# Tuning a nanobody against a DUF4402 protein

The binder covered several strands and neighbouring loops of a DUF4402 domain-containing protein from an Alphaproteobacteria bacterium. This surface was rich in threonine, serine and alanine, with scattered aspartates. All structures and binding outcomes here were computed, and none was measured in an assay.

Target: MKFTSMKALAFAGALTIGLAMSGTAQAQTENVTATLITSSAITSALVTDMDFGEFLIQHGTDTPTLTLSNDGSIAVTSGGVVDSQVVEITPTISEGGVTVQIPAPGSLDMTSSNLIDFASASLALDIVTYRTASENGQVITTGGVTGVAVPVTVLAGATDEAIAFGGTIDISGTPLDNTHTATFDVTFTYP

Starting nanobody: QVQLQESGGGLVQAGGSLRLSCAASRSISDGARLNWYRQPPGMQRELVATIKSGGRILYADSVKGRFTISRDRARNTVYLQMNSLKPEDTGVYYCNARWYRDYSYERYDYWGQGTQVTVSS

Predicted starting complex, target first:
Amino acid sequence: MKFTSMKALAFAGALTIGLAMSGTAQAQTENVTATLITSSAITSALVTDMDFGEFLIQHGTDTPTLTLSNDGSIAVTSGGVVDSQVVEITPTISEGGVTVQIPAPGSLDMTSSNLIDFASASLALDIVTYRTASENGQVITTGGVTGVAVPVTVLAGATDEAIAFGGTIDISGTPLDNTHTATFDVTFTYP
Amino acid sequence: QVQLQESGGGLVQAGGSLRLSCAASRSISDGARLNWYRQPPGMQRELVATIKSGGRILYADSVKGRFTISRDRARNTVYLQMNSLKPEDTGVYYCNARWYRDYSYERYDYWGQGTQVTVSS
């Protein structure tokens, strides 16, 4: 068995560097980079505001409500004897719409907040409903229940998820002629 | 089931004040909309004041600056303070509370029996 004298001579070359190093040992150091790209951005867009259209309202003694379904239909309900006039003038009705997108299929929490109700004492936005491709008929209430997160599922193969909004307006008096608006926020977060 | 009972009505001279109370038999949802209505003699019932579900307070134009609606959650009571009363404020005053059961379309709409307010000139 030969001592591998070439290795010993390599260590002997380390004598030039110091007493403990007798040779030139060439350590080859490689820096390997590990890269992970993470993406968690939530993007959303307002597509359409809810539009209840134009109505003649003359309040009687009943308790009418005006419901815009999250499929774009509109109905007046009074729960029995009807003595108010709640009559559509201009049928420019639209459900509200928002889109939301995440980088991969998953679940989000949607929370409503910051209701600025109608300025008229005669009108209140009591219910907000939502509809998605996979969930239907859920109620997001702003009517006195603190905003509770509701699940929204972004499906596999979708570029974005569309959420449609409907609402119920309570009519408790005859409002002044005006364009009446109410606003609320929706916020998307990871669970 | 909620029962509402108004009190505090009566006869008062113009320029006077009354405080109406509406006691609820049990706790009312924090999201309830709370209303005072009045029915003048021979006329339809009209909205006077509201506390909306978000807590915003609004009044009919005819009572702005004179009437104040308030709520005491601990006592399950709604108040209407009526100042600078006028003969046209005469009528039966009704308390009303409306709300929905949690995340449903089941609507609660409760009315009191009314209390008479008469303002003499």

Numbering is sequential along each chain and follows no antibody scheme. Every mutation was in the nanobody and was compared with the parent, the best design up to that point.

## Round 1

G31->H, K52->Y and Y105->L came together. In CDR1, G31 grazed target G143 and V145. In CDR2, K52 lay against target D117 and hydrogen-bonded to the backbone of F118, S120 and L123. In CDR3, Y105 touched target I127 and T129.

The predicted outcome was a large loss of affinity. No reliable pose emerged, and the blame could not be divided.

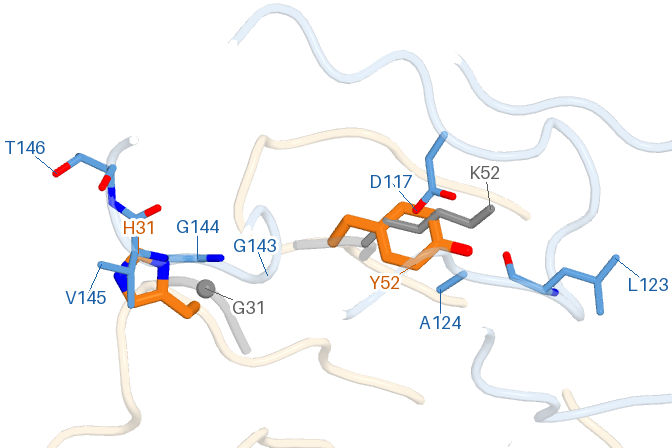
K52->Y and G31->H on the parent's pose near target D117, L123 and G143, with old side chains gray, new ones orange and target residues blue. The close-ups each come from a single predicted structure, whose polar contacts are dashed; the text follows the consensus of the predictions, so the two can differ.

## Round 2

T50->I altered a CDR2 residue resting on target A121.

Predicted binding went sharply downward, with no dependable pose. Isoleucine is larger and lacks the hydroxyl, so crowding or lost polarity may have been responsible.

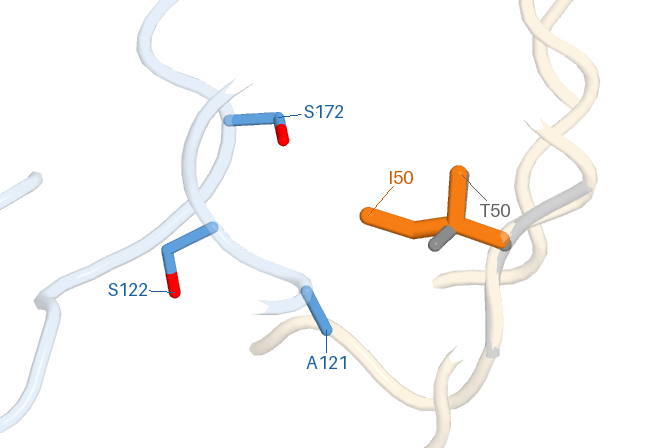
T50->I on the parent's pose near target A121 and S172.

## Round 3

This round combined S29->D, L58->V, D102->P and R107->K. S29 and D102 had no lasting contacts. L58, in CDR2, covered target A119 to A121. R107, in CDR3, bonded to the backbone of target T63 and formed a salt bridge with D170.

Binding was predicted to be much weaker. The complex was too uncertain to reveal a cause.

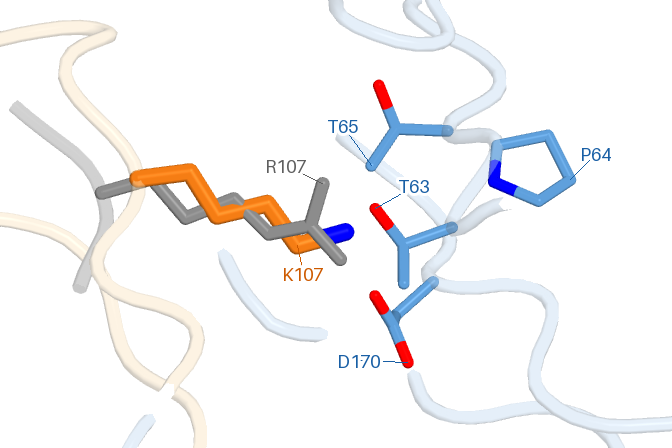
R107->K on the parent's pose near target T63 and D170.

## Round 4

The mutations were S29->Y, L58->F and D109->N. S29 lacked a steady partner, L58 covered target A119 to A121, and D109 hydrogen-bonded to target T63.

The variant showed a large predicted affinity loss. Without a credible pose, added bulk and lost charge could not be told apart.

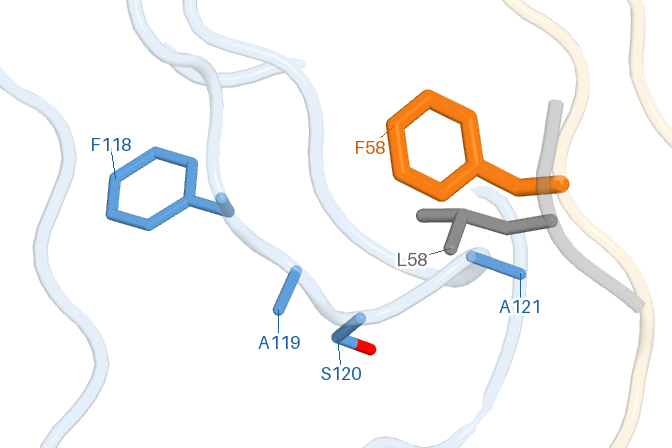
L58->F near target A119, S120 and A121.

## Round 5

Y105->I alone replaced the ring lying against target I127 and T129.

The predicted outcome was a loss of affinity, milder than the earlier ones. The pose was unreliable, though the ring's packing may have mattered in this parent.

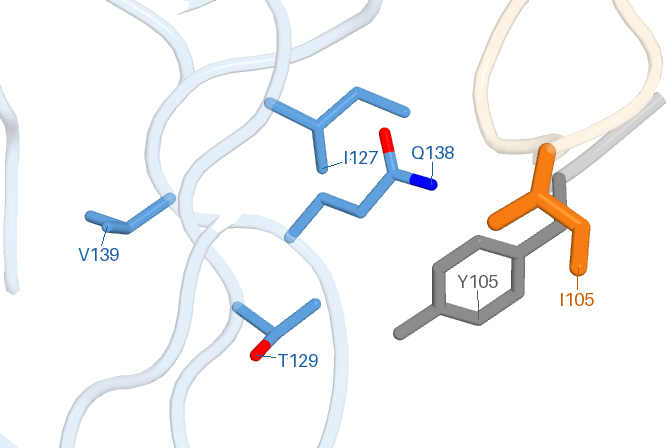
Y105->I near target I127 and T129.

## Round 6

A32->P and S53->R joined L58->V and R107->K. A32 had no steady contact, while S53, in CDR2, bonded to the backbone of target T142 and touched G143. L58 and R107 met the target's A119 loop and T63/D170, respectively.

Predicted binding fell steeply. No trustworthy pose remained to explain why.

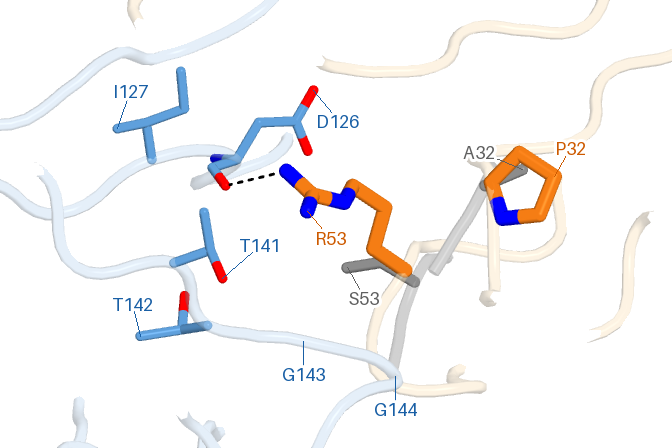
S53->R and A32->P near target D126, T142 and G143.

## Round 7

R33->F changed a CDR1 arginine that touched target A124, formed a salt bridge with D170 and hydrogen-bonded to S172.

Binding was predicted to be far weaker, and the pose became uncertain. Phenylalanine can make neither polar bond, which probably explains the loss.

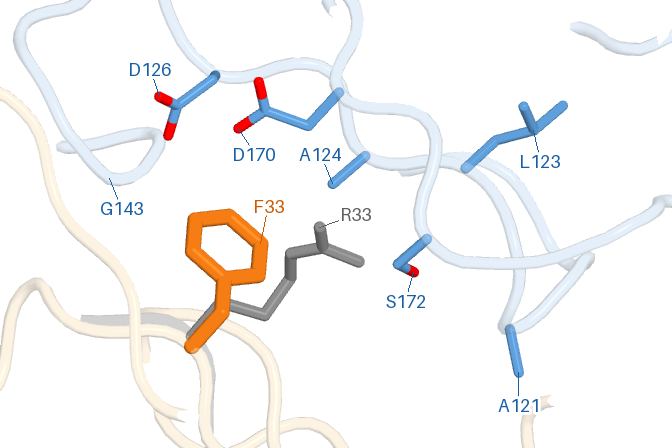
R33->F near target A124, D170 and S172.

## Round 8

K52->Q exchanged the lysine beside target D117 that bonded to the backbone of F118, S120 and L123.

This variant lost heavily in predicted affinity and had no reliable pose. Lysine's charged tip can donate three hydrogen bonds to a loop's carbonyls, an arrangement that glutamine, like tyrosine earlier, probably could not reproduce.

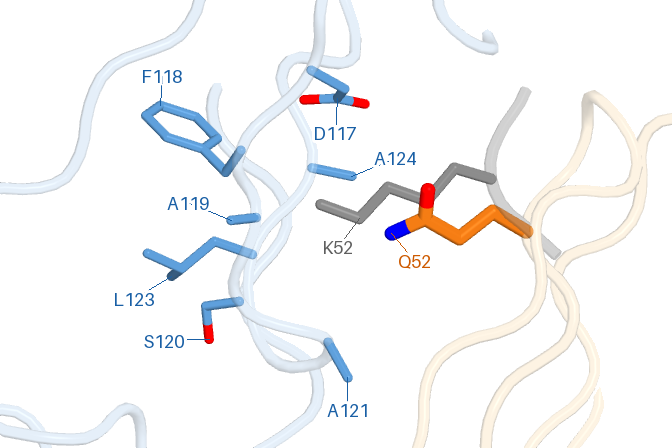
K52->Q near target D117, F118, S120 and L123.

## Round 9

T50->R, S53->G and R56->Q all lay in CDR2. T50 touched target A121, S53 met T142 and G143, and R56 bonded to the backbone of D117 and touched A119.

The predicted outcome was a large loss, without a dependable pose. Crowding at position 50 would fit round 2, but was not isolated here. The starting design remained the parent.

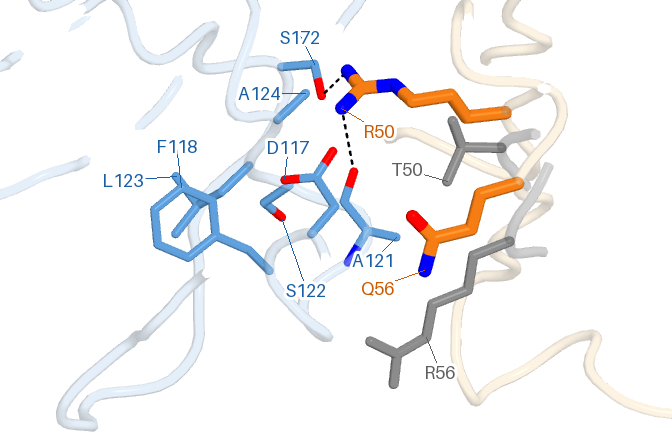
T50->R and R56->Q near target D117, A121 and S122.

## Round 10

G31->N added a side chain where glycine only brushed target G143 and V145.

Predicted binding moved upward, and this variant became the parent. N31 settled against target T142, and binder D109 gained packing with target T63. The small amide plausibly extended the interface along this polar loop.

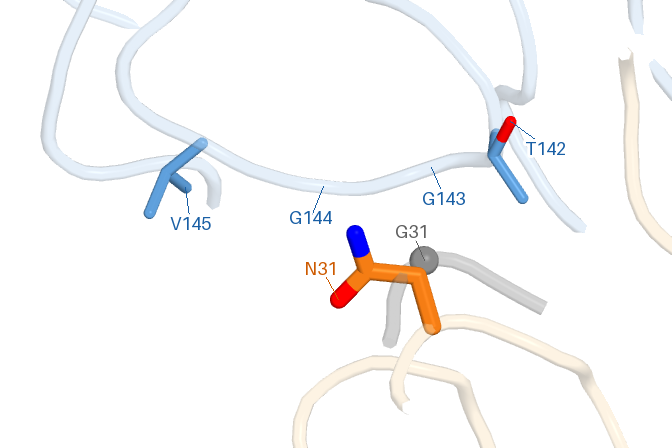
G31->N near target T142, G143 and V145.

## Round 11

S53->R came with Y103->A and Y105->A. S53 now bonded to the backbone of target T142 and G143, Y103 touched V148, and Y105 touched I127 and T129.

Binding was predicted to be weaker. R53 still held target G143, but the alanines only skimmed the surface. Binder Y100 gained a bond to target D126, while binder R33 and R56 lost packing. Removing both rings may have cost more than was gained.

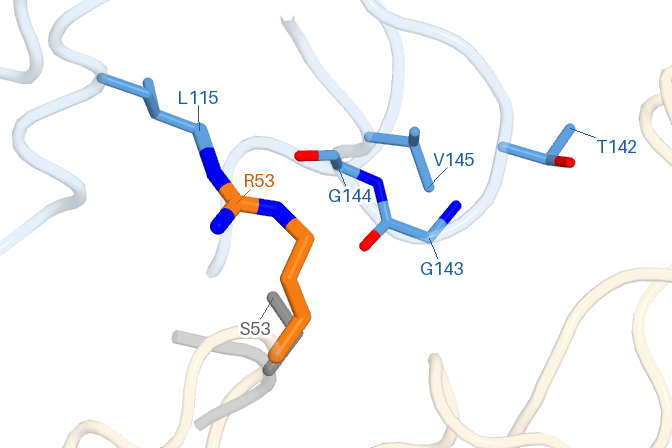
S53->R near target T142 and G143.

## Round 12

The mutations were S53->I, Y103->R and R107->Y. S53 bonded to target T142 and G143, Y103 touched V148, and R107 engaged T63, T65 and D170.

The variant suffered a large predicted affinity loss, with no credible pose. Losing the salt bridge to target D170 was one plausible cause.

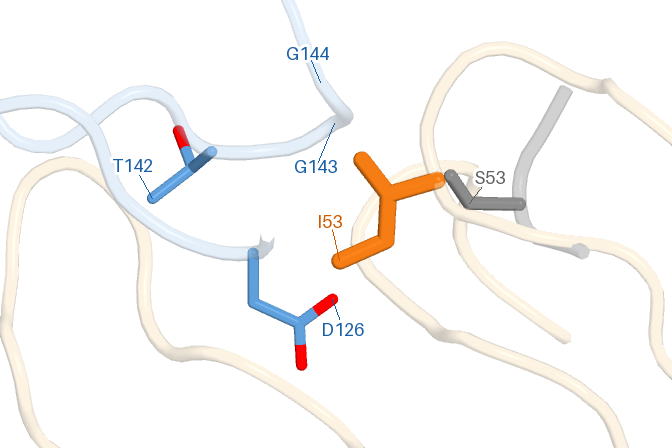
S53->I near target D126, T142 and G143.

## Round 13

R56->E, L58->V, W99->Y and Y105->E were combined. R56 touched target A119, L58 touched A119 and A121, W99 touched T142, and Y105 touched I127 and T129.

The predicted outcome was a large loss of affinity. The pose was uncertain, but two new glutamates may have been repelled by the target's aspartates.

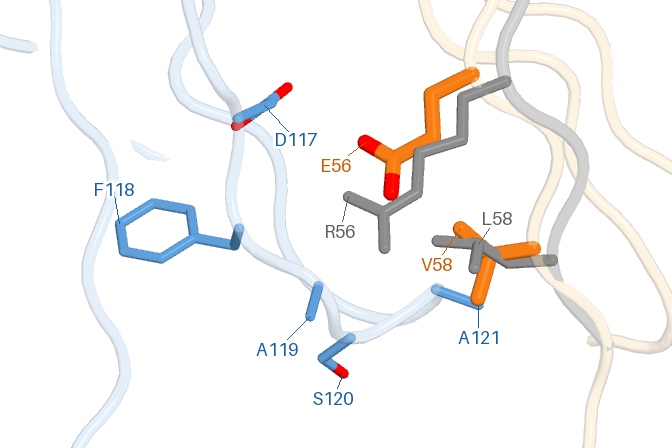
L58->V and R56->E near target D117, A119 and A121.

## Round 14

This round made L58->A, Y103->G, Y105->R and R107->K. L58 covered target A119 and A121, the tyrosines met V148, I127 and T129, and R107 engaged T63, T65 and D170.

Predicted binding went downward. A58 kept target A121, K107 kept T63 and D170, and R105 bonded to T168. However, G103 had no steady partner, and binder N31, R33 and R56 lost packing, suggesting a looser interface overall.

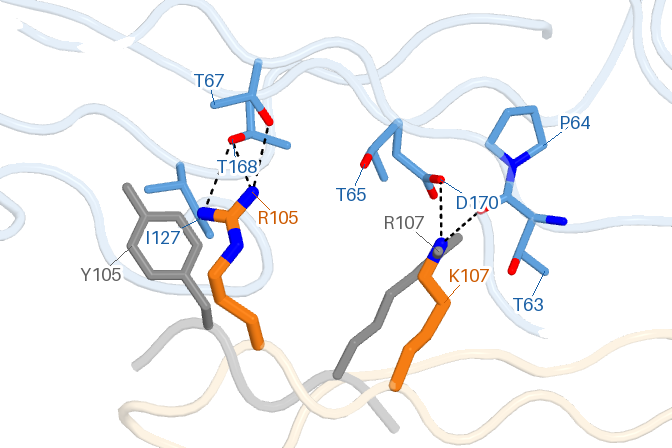
R107->K and Y105->R near target T63, T168 and D170.

## Round 15

S53->L and R56->Q accompanied L58->A and R107->K. S53 bonded to the backbone of target T142 and G143, R56 touched A119, L58 touched A119 and A121, and R107 engaged T63, T65 and D170.

Binding was predicted to be stronger, and all four mutations entered the parent. L53 packed against target D126, T142 and G143, and Q56 bonded to the backbone of D117 and F118. A58 retained target A121 and K107 its salt bridge, although binder N31 left target T142. The new CDR2 contacts may have helped, but no mutation was isolated, and three had also appeared in losing combinations.

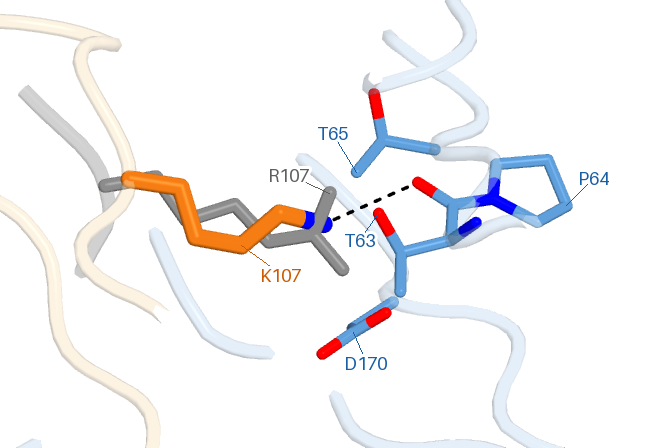
R107->K near target T63 and D170.

## Round 16

N31->G, Y103->N and Y105->I came next. In this parent, N31 touched target G143, Y103 only grazed V139, and Y105 touched I127.

The variant gained predicted affinity and became the parent. G31 and N103 had no lasting contacts, and I105 merely brushed target T67 and T168. Binder D109 regained packing with target T63, while binder R98 lost a bond to target S172. These contacts did not explain the gain. Given rounds 5 and 10, the effects at positions 105 and 31 apparently depended on the surrounding sequence.

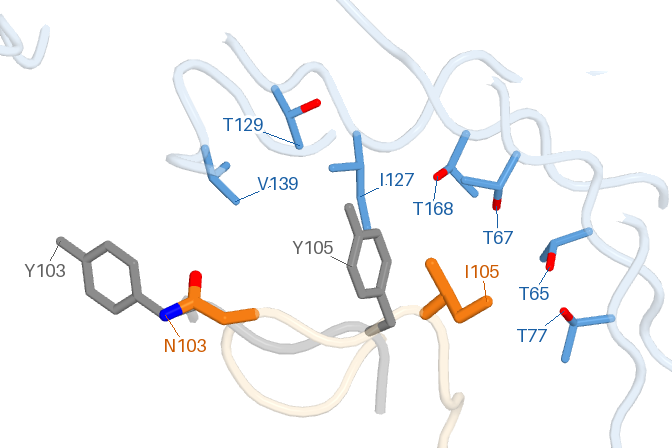
Y105->I and Y103->N near target T67, I127, V139 and T168.

## Round 17

R33->L, Q56->L and R98->N were combined. Both arginines formed salt bridges with target D170 and contacted S172, while Q56 bonded to the backbone of D117 and F118.

The predicted outcome was a large loss, with no reliable pose, so the parent stayed. Removing two partners of target D170 was a likely cause, consistent with round 7.

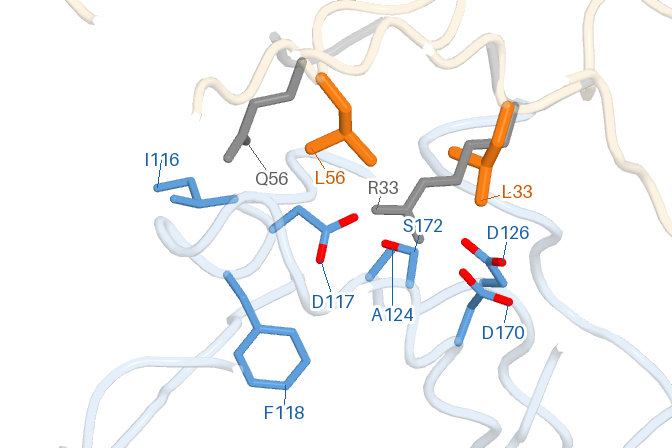
R33->L and Q56->L on the parent's pose near target D117, D170 and S172.

## What this target wants

The round 16 design was best overall, carrying S53->L, R56->Q, L58->A, Y103->N, Y105->I and R107->K. Its predicted binding was far better than the start's, although its modelled interface was only moderately certain.

Final nanobody: QVQLQESGGGLVQAGGSLRLSCAASRSISDGARLNWYRQPPGMQRELVATIKLGGQIAYADSVKGRFTISRDRARNTVYLQMNSLKPEDTGVYYCNARWYRDNSIEKYDYWGQGTQVTVSS

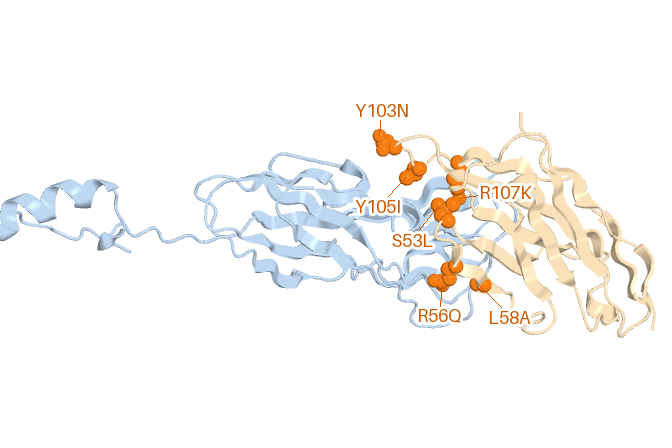
The final complex, with the target pale blue, the binder pale orange and side chains differing from the start as orange spheres.

The predictions favored positive charge around target D170, supplied by binder R33, R98 and either lysine or arginine at 107. They also favored K52 bonding to the backbone of the target's F118 to L123 loop, with Q56 adding bonds beside it.

Against target A121, the best design kept small binder residues, T50 and A58, alongside framework L47. Binder Y37 held target S172, L53 and Y100 covered target D126, and D109 met target T63. Binder positions 31, 103 and 105 ended with little contact, and their best residues seemed to depend on context.

The predictions argued against replacing R33 or K52 with neutral residues and against enlarging T50. On weaker evidence from combined mutations, they also disfavored valine at 58, added glutamates and removing the charge at 98 or 107.